# Designing a minibinder for a Streptomyces NAD(P)-binding domain-containing protein

Target sequence: MRVVVLGVTTGLGGRLASSLLAGGDTPVGLVLRDSDAARMRAARIEPFVLDTDGSDLDVQLKRAFRGADAVVLAAGTGTGPGSLGAAVSSPAAQLCAAVEDCGVRRFVMVSAHLPGARDRAALGDQLDAYLVEKRAAEQVVREQDLDWCVLRPGMLTDDPPLGTVRARPDGVPTVGDELSRGDCAEAIRTVLTQGITGVWHATTGATPIEHAFRA

Starting binder: LERLRARMKEIAKEMGLNGDEEEQMLLIFDDVVKAVPGFDEDDPELSRIVTDTTITQTRLFQAYSN

The two are predicted to dock like this:
């Protein structure tokens, strides 16, 4: 599979790209800076540099998505530093429009499994705003005529990967509030290869990842 | 606030944050300072509270965002 990854410079996005390479797939890392592209090439990841200042973003996104089997939004649509949303308005809508125009149907968005309302008050204004934007982006994705999946991992950790997860469709009670970045990356790859759709919560658990995404 | 802000940059490097992540931490720092009426960076208790809160919120941001 040729898979375009947004947020490839993050800890999760980089692990996903490495997992795709190891599986014989072709990750394409969307980046906003030439220095990031140089890092991607050094890691044997094909870069595509978006020029958000100087040309039609829709045209560039269509070029990036040409021939792709899937697009993964691993991170980077918020309004924070280095994010696409800092440079353009409505990044989820622009991505989805370009995906549809290219005839790509497979779209995976990484969101977040949120704590209860009491715990959200302790997050701070920046993270609260980020999570609100994440939920708004989910709604844009879910409204598209695409084979979309919204994956909501628990808090990402640097714990060693286990090769296991607890995955539940939205609306099914789940437990746990964490997931290692390595297991999350493998969960995303499994969602891609098995054609999983809908909204899923993923936390540390005991089910082999290849078997965990069963309705 | 220049002295404490410079310390936040040092802490970001100790945490292994890249440039974008450091900038995000500084946005968090600015919000945390605004939430403390009458903040004085020369008060060691207030400076510690703002520093600890900024670090905690930065780690949560990282855990939910990347």
């Amino acid at each position: 599979m040729r898979v375009v990854v947004l947020g490839v410079t993050t800890g999760l996005g980089g692990r996903l790209a490495s997992s795709l390479l190891a599986g014989g797939d072709t990750p394409v890392g969307l980046v906003l800076r030439d220095s990031d592209a140089a890092r991607m090439r050094a890691a044997r990841i094909e870069p595509f540099v978006l020029d958000t200042d100087g040309s039609d973003l829709d045209v560039q996104l269509k070029r990036a998505f040409r021939g792709a089997d899937a697009v993964v939004l691993a991170a980077g649509t918020g309004t924070g530093p280095g994010s696409l949303g800092a440079a353009v308005s409505s990044p989820a809508a622009q991505l989805c429009a370009a995906v549809e125009d290219c005839g790509v149907r497979r779209f995976v968005m990484v969101s977040a499994h949120l704590p209860g309302a009491r715990d959200r008050a302790a997050l701070g204004d920046q993270l609260d705003a980020y999570l609100v934007e994440k939920r708004a982006a989910e709604q844009v994705v879910r409204e598209q005529d695409l084979d979309w999946c919204v994956l909501r991992p628990g808090m990402l950790t640097d714990d060693p990967p286990l090769g296991t997860v607890r995955a539940r469709p939205d609306g099914v009670p789940t437990v746990g509030d964490e997931l290692s970045r390595g297991d999350c990356a493998e969960a995303i790859r499994t969602v891609l290869t098995q054609g999983i759709t809908g909204v899923w919560h993923a936390t540390t658990g005991a089910t082999p990842i290849e078997h965990a995404f069963r309705a | 606030l220049e002295r404490l802000r410079a310390r936040m940059k040092e802490i970001a490097k100790e945490m292994g944050l890249n440039g974008d992540e450091e900038e995000q931490m500084l946005l968090i720092f600015d919000d945390v300072v605004k939430a403390v009426p009458g903040f004085d960076e020369d008060d060691p208790e207030l400076s510690r509270i703002v520093t600890d809160t900024t670090i905690t919120q930065t780690r949560l941001f990282q855990a939910y965002s990347n």

Every structure and effect described here is predicted, and none is measured.

## Asp30Glu and Ala35Lys

Neither Asp30 nor Ala35, in the binder's second helix, keeps contact with the target. What happens with Asp30Glu and Ala35Lys together?

Prediction: The pair is predicted to strengthen binding and is carried forward. Lys35 forms a salt bridge with target Asp125, while Glu30 finds no lasting partner. The charge pairing is the likely reason, though neither substitution is tested alone.

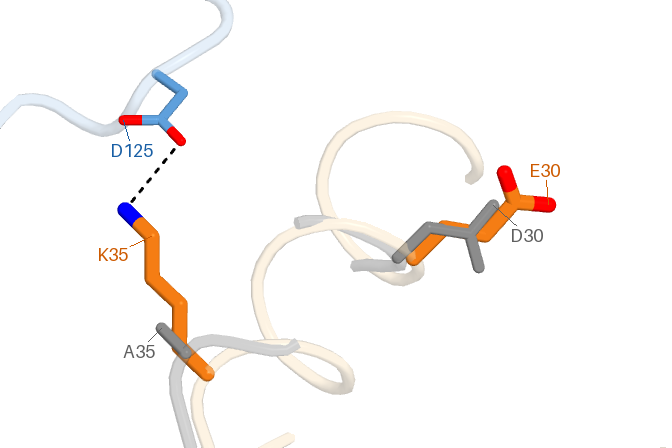
Ala35Lys and Asp30Glu, with old side chains in gray, new ones in orange and target Asp125 in blue. These views use one predicted model apiece and draw its polar contacts as dashes; only those that persist from model to model count as bonds in the text.

## Leu46Gln

Leu46, in the binder's third helix, has no regular target partner. Does Leu46Gln matter?

Prediction: The predicted effect is positive, and the substitution stays. Gln46 also remains off the interface. Binder Asn66 gains a backbone hydrogen bond with target Gly11, but the contacts do not explain how.

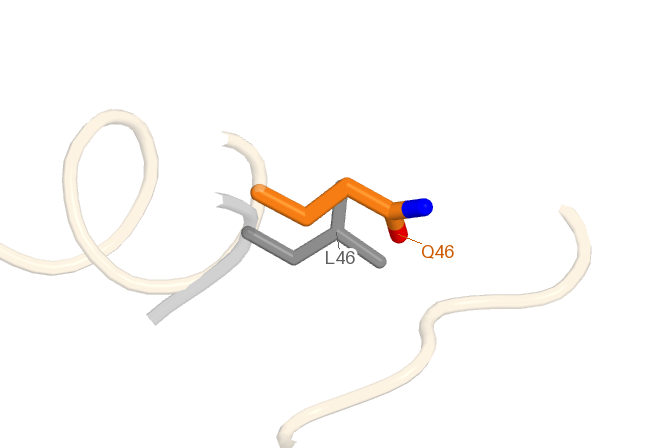
Leu46Gln, with no target residue close enough to draw.

## Leu27Thr and Phe61Tyr

Binder Leu27, in the second helix, rests against target Pro81 and Gln126. Phe61, in the third, meets target Gln126, Leu127 and Tyr130. How do Leu27Thr and Phe61Tyr fare?

Prediction: Compared with the best design so far, this one is predicted to weaken binding greatly. Thr27 loses Pro81, while Tyr61 keeps the same partners. Lost hydrophobic packing or a poorly accommodated hydroxyl could be responsible.

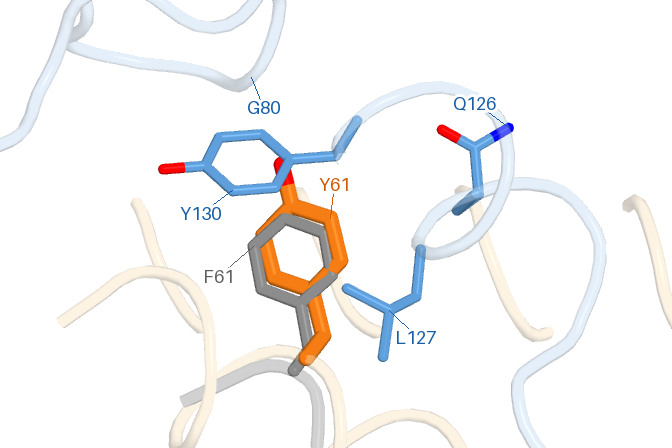
Phe61Tyr with target Gly80, Gln126, Leu127 and Tyr130.

## Asn66His

The binder's terminal Asn66 touches target Thr10, and its backbone hydrogen-bonds to target Gly11, Leu12 and Arg181. What does Asn66His do?

Prediction: It is predicted to be harmful, so Asn66 stays. His66 adds packing with target Leu12, Ala74 and Ala75 and hydrogen bonds to Ala74, Tyr130 and Lys134, but loses the Gly11 bond. Fitting the ring may disturb the backbone enough to outweigh those additions.

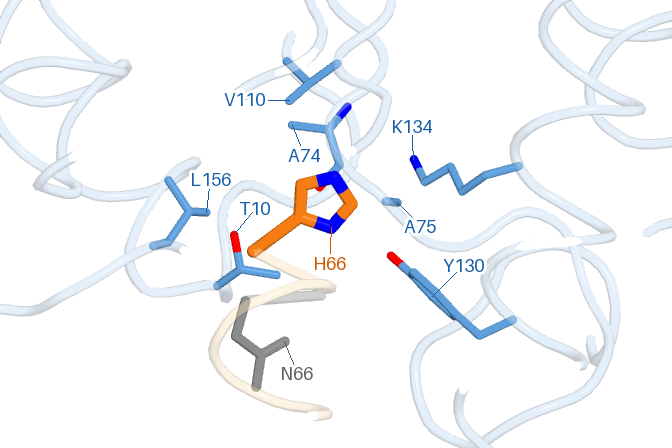
Asn66His with target residues including Thr10, Ala74, Ala75, Tyr130 and Lys134.

## Gln57Phe

Gln57, in the binder's third helix, lies against target Leu123 and Gly124. How does the aromatic ring of Gln57Phe suit this spot?

Prediction: The predicted effect is strongly negative. The binder can no longer be placed reliably, so its contacts are unknown. Perhaps the rigid ring is too bulky here.

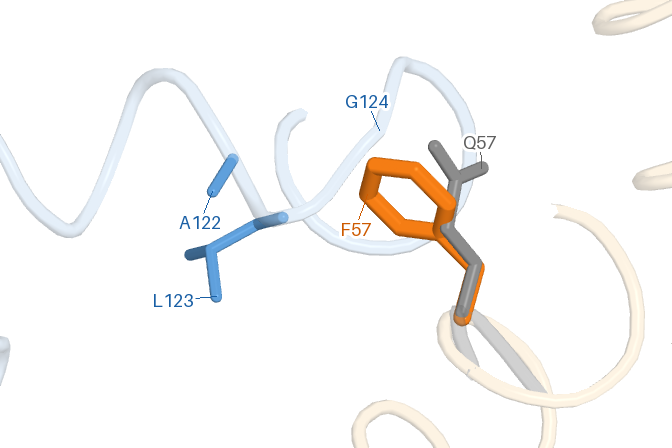
Gln57Phe overlaid on the earlier design's pose, with target Ala122, Leu123 and Gly124.

## Tyr64Met

Tyr64 ends the binder's third helix, nestled among target Pro115, Leu127, Leu131 and Met155. What follows from Tyr64Met?

Prediction: Methionine is predicted to be very harmful. It loses Pro115 while keeping the other partners, which suggests that a broad ring covers this hydrophobic patch better than a slender chain.

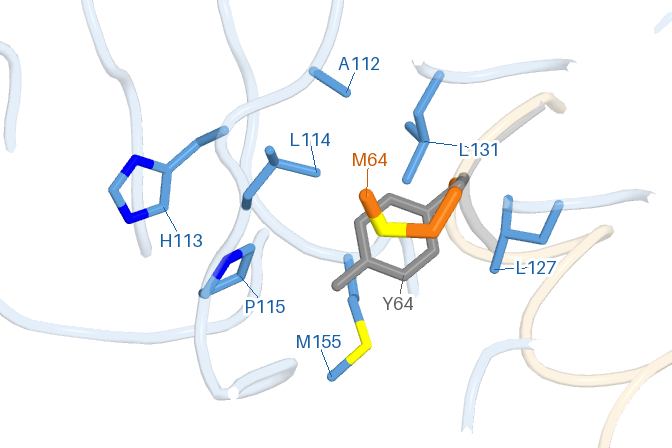
Tyr64Met with target residues including Pro115, Leu127, Leu131 and Met155.

## Glu23Ala and Tyr64Arg

Glu23, in the binder's second helix, touches target Pro81, and Tyr64 occupies that same hydrophobic patch. What if Glu23Ala accompanies Tyr64Arg?

Prediction: Together they are predicted to weaken binding sharply, and the binder's position becomes uncertain. Placing arginine's charge among nonpolar residues is a plausible cause, though Glu23Ala may contribute.

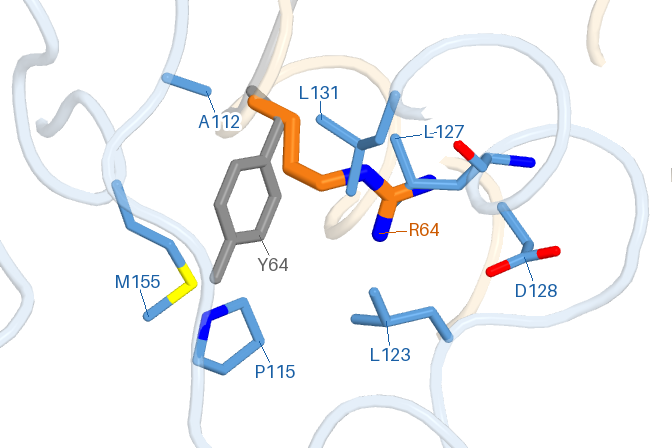
Tyr64Arg overlaid on the earlier design's pose, with target residues including Pro115, Leu127, Asp128, Leu131 and Met155.

## Phe61Val and Ala63Leu

Binder Phe61 leans on target Gln126, Leu127 and Tyr130. Ala63, in the same helix, touches target Met155 and shares a backbone hydrogen bond with Leu156. Where do Phe61Val and Ala63Leu lead?

Prediction: A large negative effect is predicted, with no dependable model of the complex. Valine may leave a gap, leucine may crowd the backbone pairing, or both.

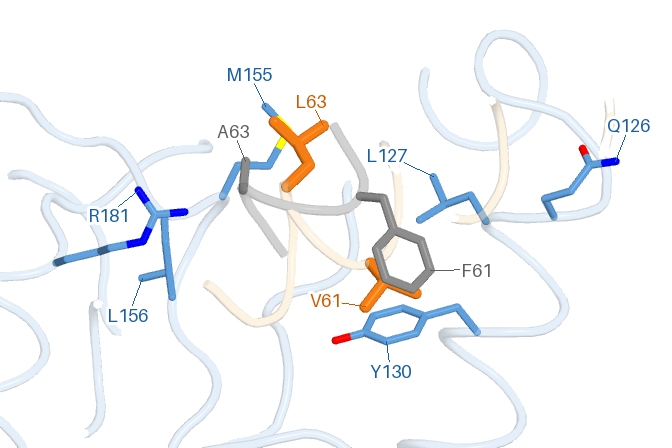
Ala63Leu and Phe61Val with target Gln126, Leu127, Tyr130, Met155, Leu156 and Arg181.

## Asp20Met

Asp20, in the binder's second helix, forms a salt bridge with target Arg33 and touches Pro81. What is the effect of Asp20Met?

Prediction: The substitution is predicted to weaken binding. Met20 lies against target Arg33 and Gly82, but this packing probably cannot make up for the lost salt bridge and Pro81 contact.

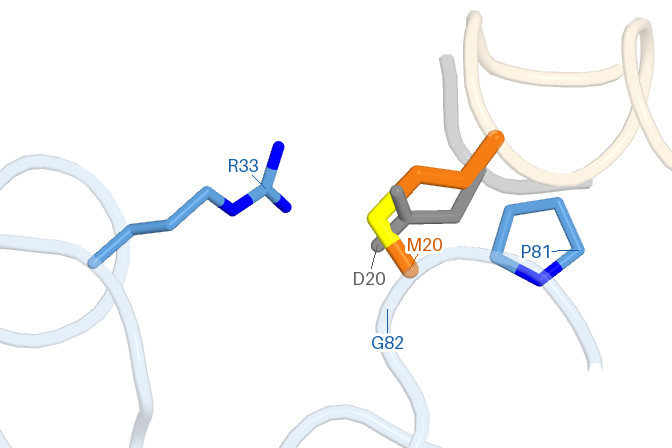
Asp20Met with target Arg33, Pro81 and Gly82.

## Ser65Ala

Ser65, in the binder's tail, sits against target Tyr130. Does removing its hydroxyl through Ser65Ala change anything?

Prediction: The change is predicted to be harmless, but brings no clear gain and is not kept. Ala65 still touches Tyr130, so the hydroxyl seems dispensable.

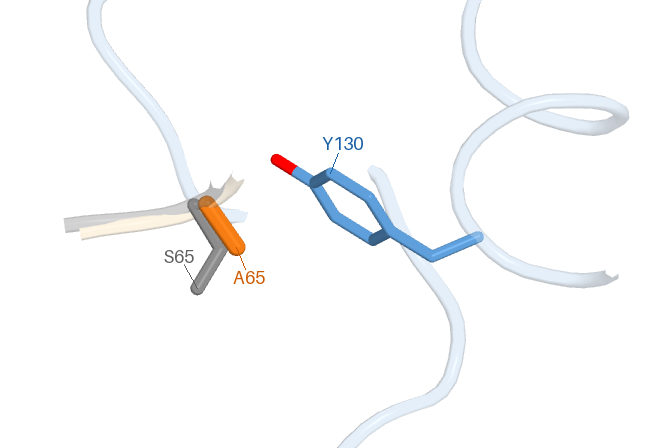
Ser65Ala with target Tyr130.

## Glu23Gly and Leu27Val

Binder Glu23 and Leu27 both contact target Pro81, and Leu27 also reaches target Gln126. How does the design respond to Glu23Gly with Leu27Val?

Prediction: Here the predicted effect is negative. Val27 retains Gln126, but both positions lose Pro81. So do binder Asp20 and Gln24, and Gln24 also loses its hydrogen bond to Gln126. Shorter side chains, glycine's flexibility or both may loosen this helix against the target.

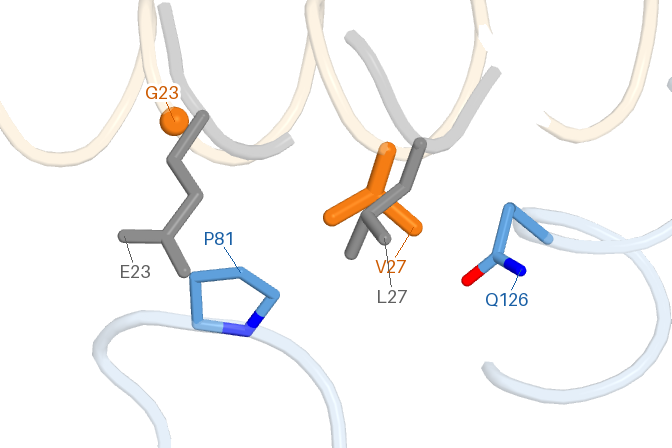
Leu27Val and Glu23Gly with target Pro81 and Gln126.

## Asp31Glu and Ala63Glu

Asp31, in the binder's second helix, hydrogen-bonds to target Gln126 near the similarly charged Asp125. Binder Ala63 adjoins target Met155 and Leu156. What do Asp31Glu and Ala63Glu bring?

Prediction: This combination is predicted to be very harmful, and no trustworthy bound arrangement emerges. Glu63 may be too large or too charged for its site, though repulsion between binder Glu31 and target Asp125 could also matter.

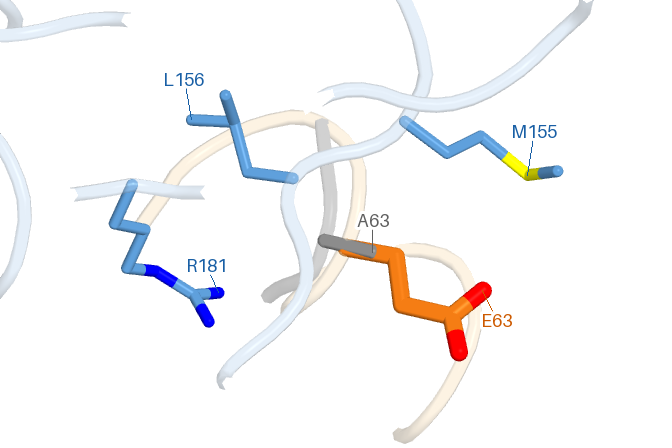
Ala63Glu with target Met155, Leu156 and Arg181.

## Asp20Trp and Ala63Val

Binder Asp20 engages target Arg33 and Pro81, while binder Ala63 meets target Met155 and Leu156. What about Asp20Trp with Ala63Val?

Prediction: These substitutions are predicted to weaken binding greatly, leaving the binder's placement unresolved. Tryptophan cannot form the salt bridge, and branched valine may crowd its neighbours. Either could explain the result.

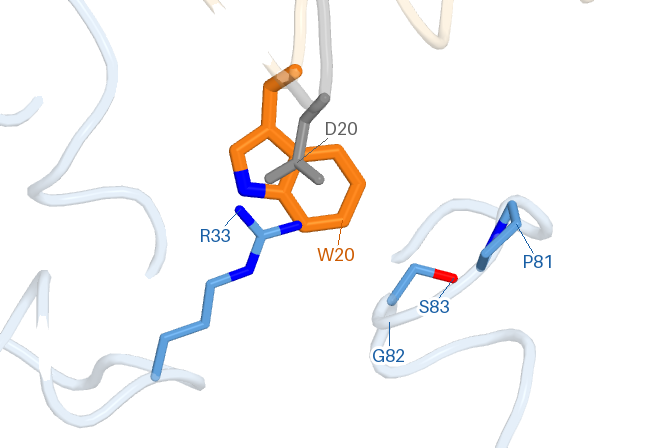
Asp20Trp with target Arg33, Pro81, Gly82 and Ser83.

## Ala63Ser

With binder Ala63 still beside target Met155 and Leu156, how does Ala63Ser fare alone?

Prediction: The predicted effect is about neutral, and alanine stays. Serine preserves both the packing and the backbone hydrogen bond, probably because it is nearly as small.

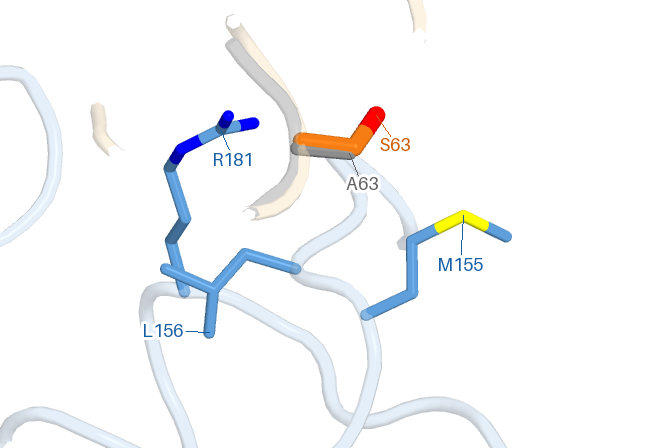
Ala63Ser with target Met155, Leu156 and Arg181.

## Glu21Gln

Glu21, in the binder's second helix, makes no persistent target contact. What comes of removing its charge with Glu21Gln?

Prediction: Glutamine is predicted to be helpful and is kept, though it finds no lasting partner either. Binder Asp20 gains contact with target Gly82, binder Asn66 gains a hydrogen bond to target Lys134, and binder Gln57 loses target Gly124. The benefit appears indirect, and its cause is unclear.

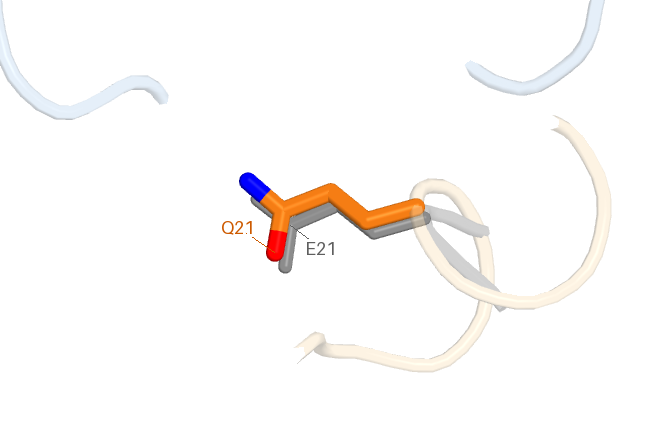
Glu21Gln, with no target residue near enough to show.

## What this target wants from a binder

The best design overall carries Glu21Gln, Asp30Glu, Ala35Lys and Leu46Gln. Its interface is modelled with confidence, and the predicted effect relative to the start is strongly positive.

Final binder: LERLRARMKEIAKEMGLNGDQEEQMLLIFEDVVKKVPGFDEDDPEQSRIVTDTTITQTRLFQAYSN

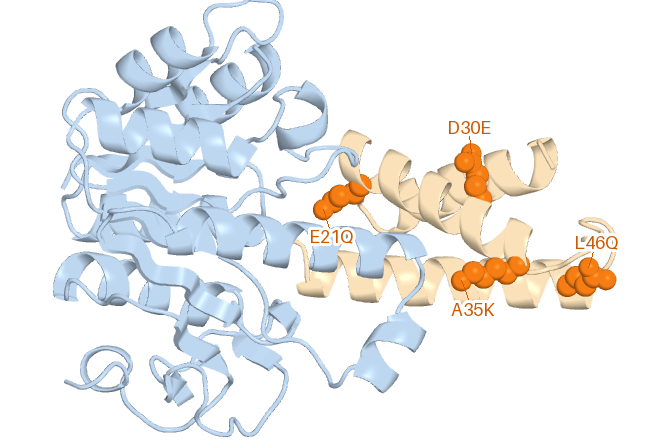
The final complex, with the target pale blue, the binder pale orange and side chains that differ from the start as orange spheres.

Along the binder's second helix, the predictions favor complementary charges: Asp20 facing target Arg33, and Lys35 facing target Asp125. Between them, binder Glu23, Gln24, Leu27, Ile28 and Asp31 cover target Pro81 and Gln126. Designs that shorten Leu27 or Glu23 fare worse, though neither is changed alone.

In the third helix and tail, the predictions favor glutamine over phenylalanine at 57, aromatic Phe61 and Tyr64 against the target's hydrophobic surface, small alanine or serine at 63 and 65, and Asn66 with its backbone hydrogen bonds. They argue against removing the charge at 20 or the ring at 64, against histidine at 66 and, less certainly, against bulk at 63. They favor keeping these contacts intact and seeking gains at positions that do not yet touch the target.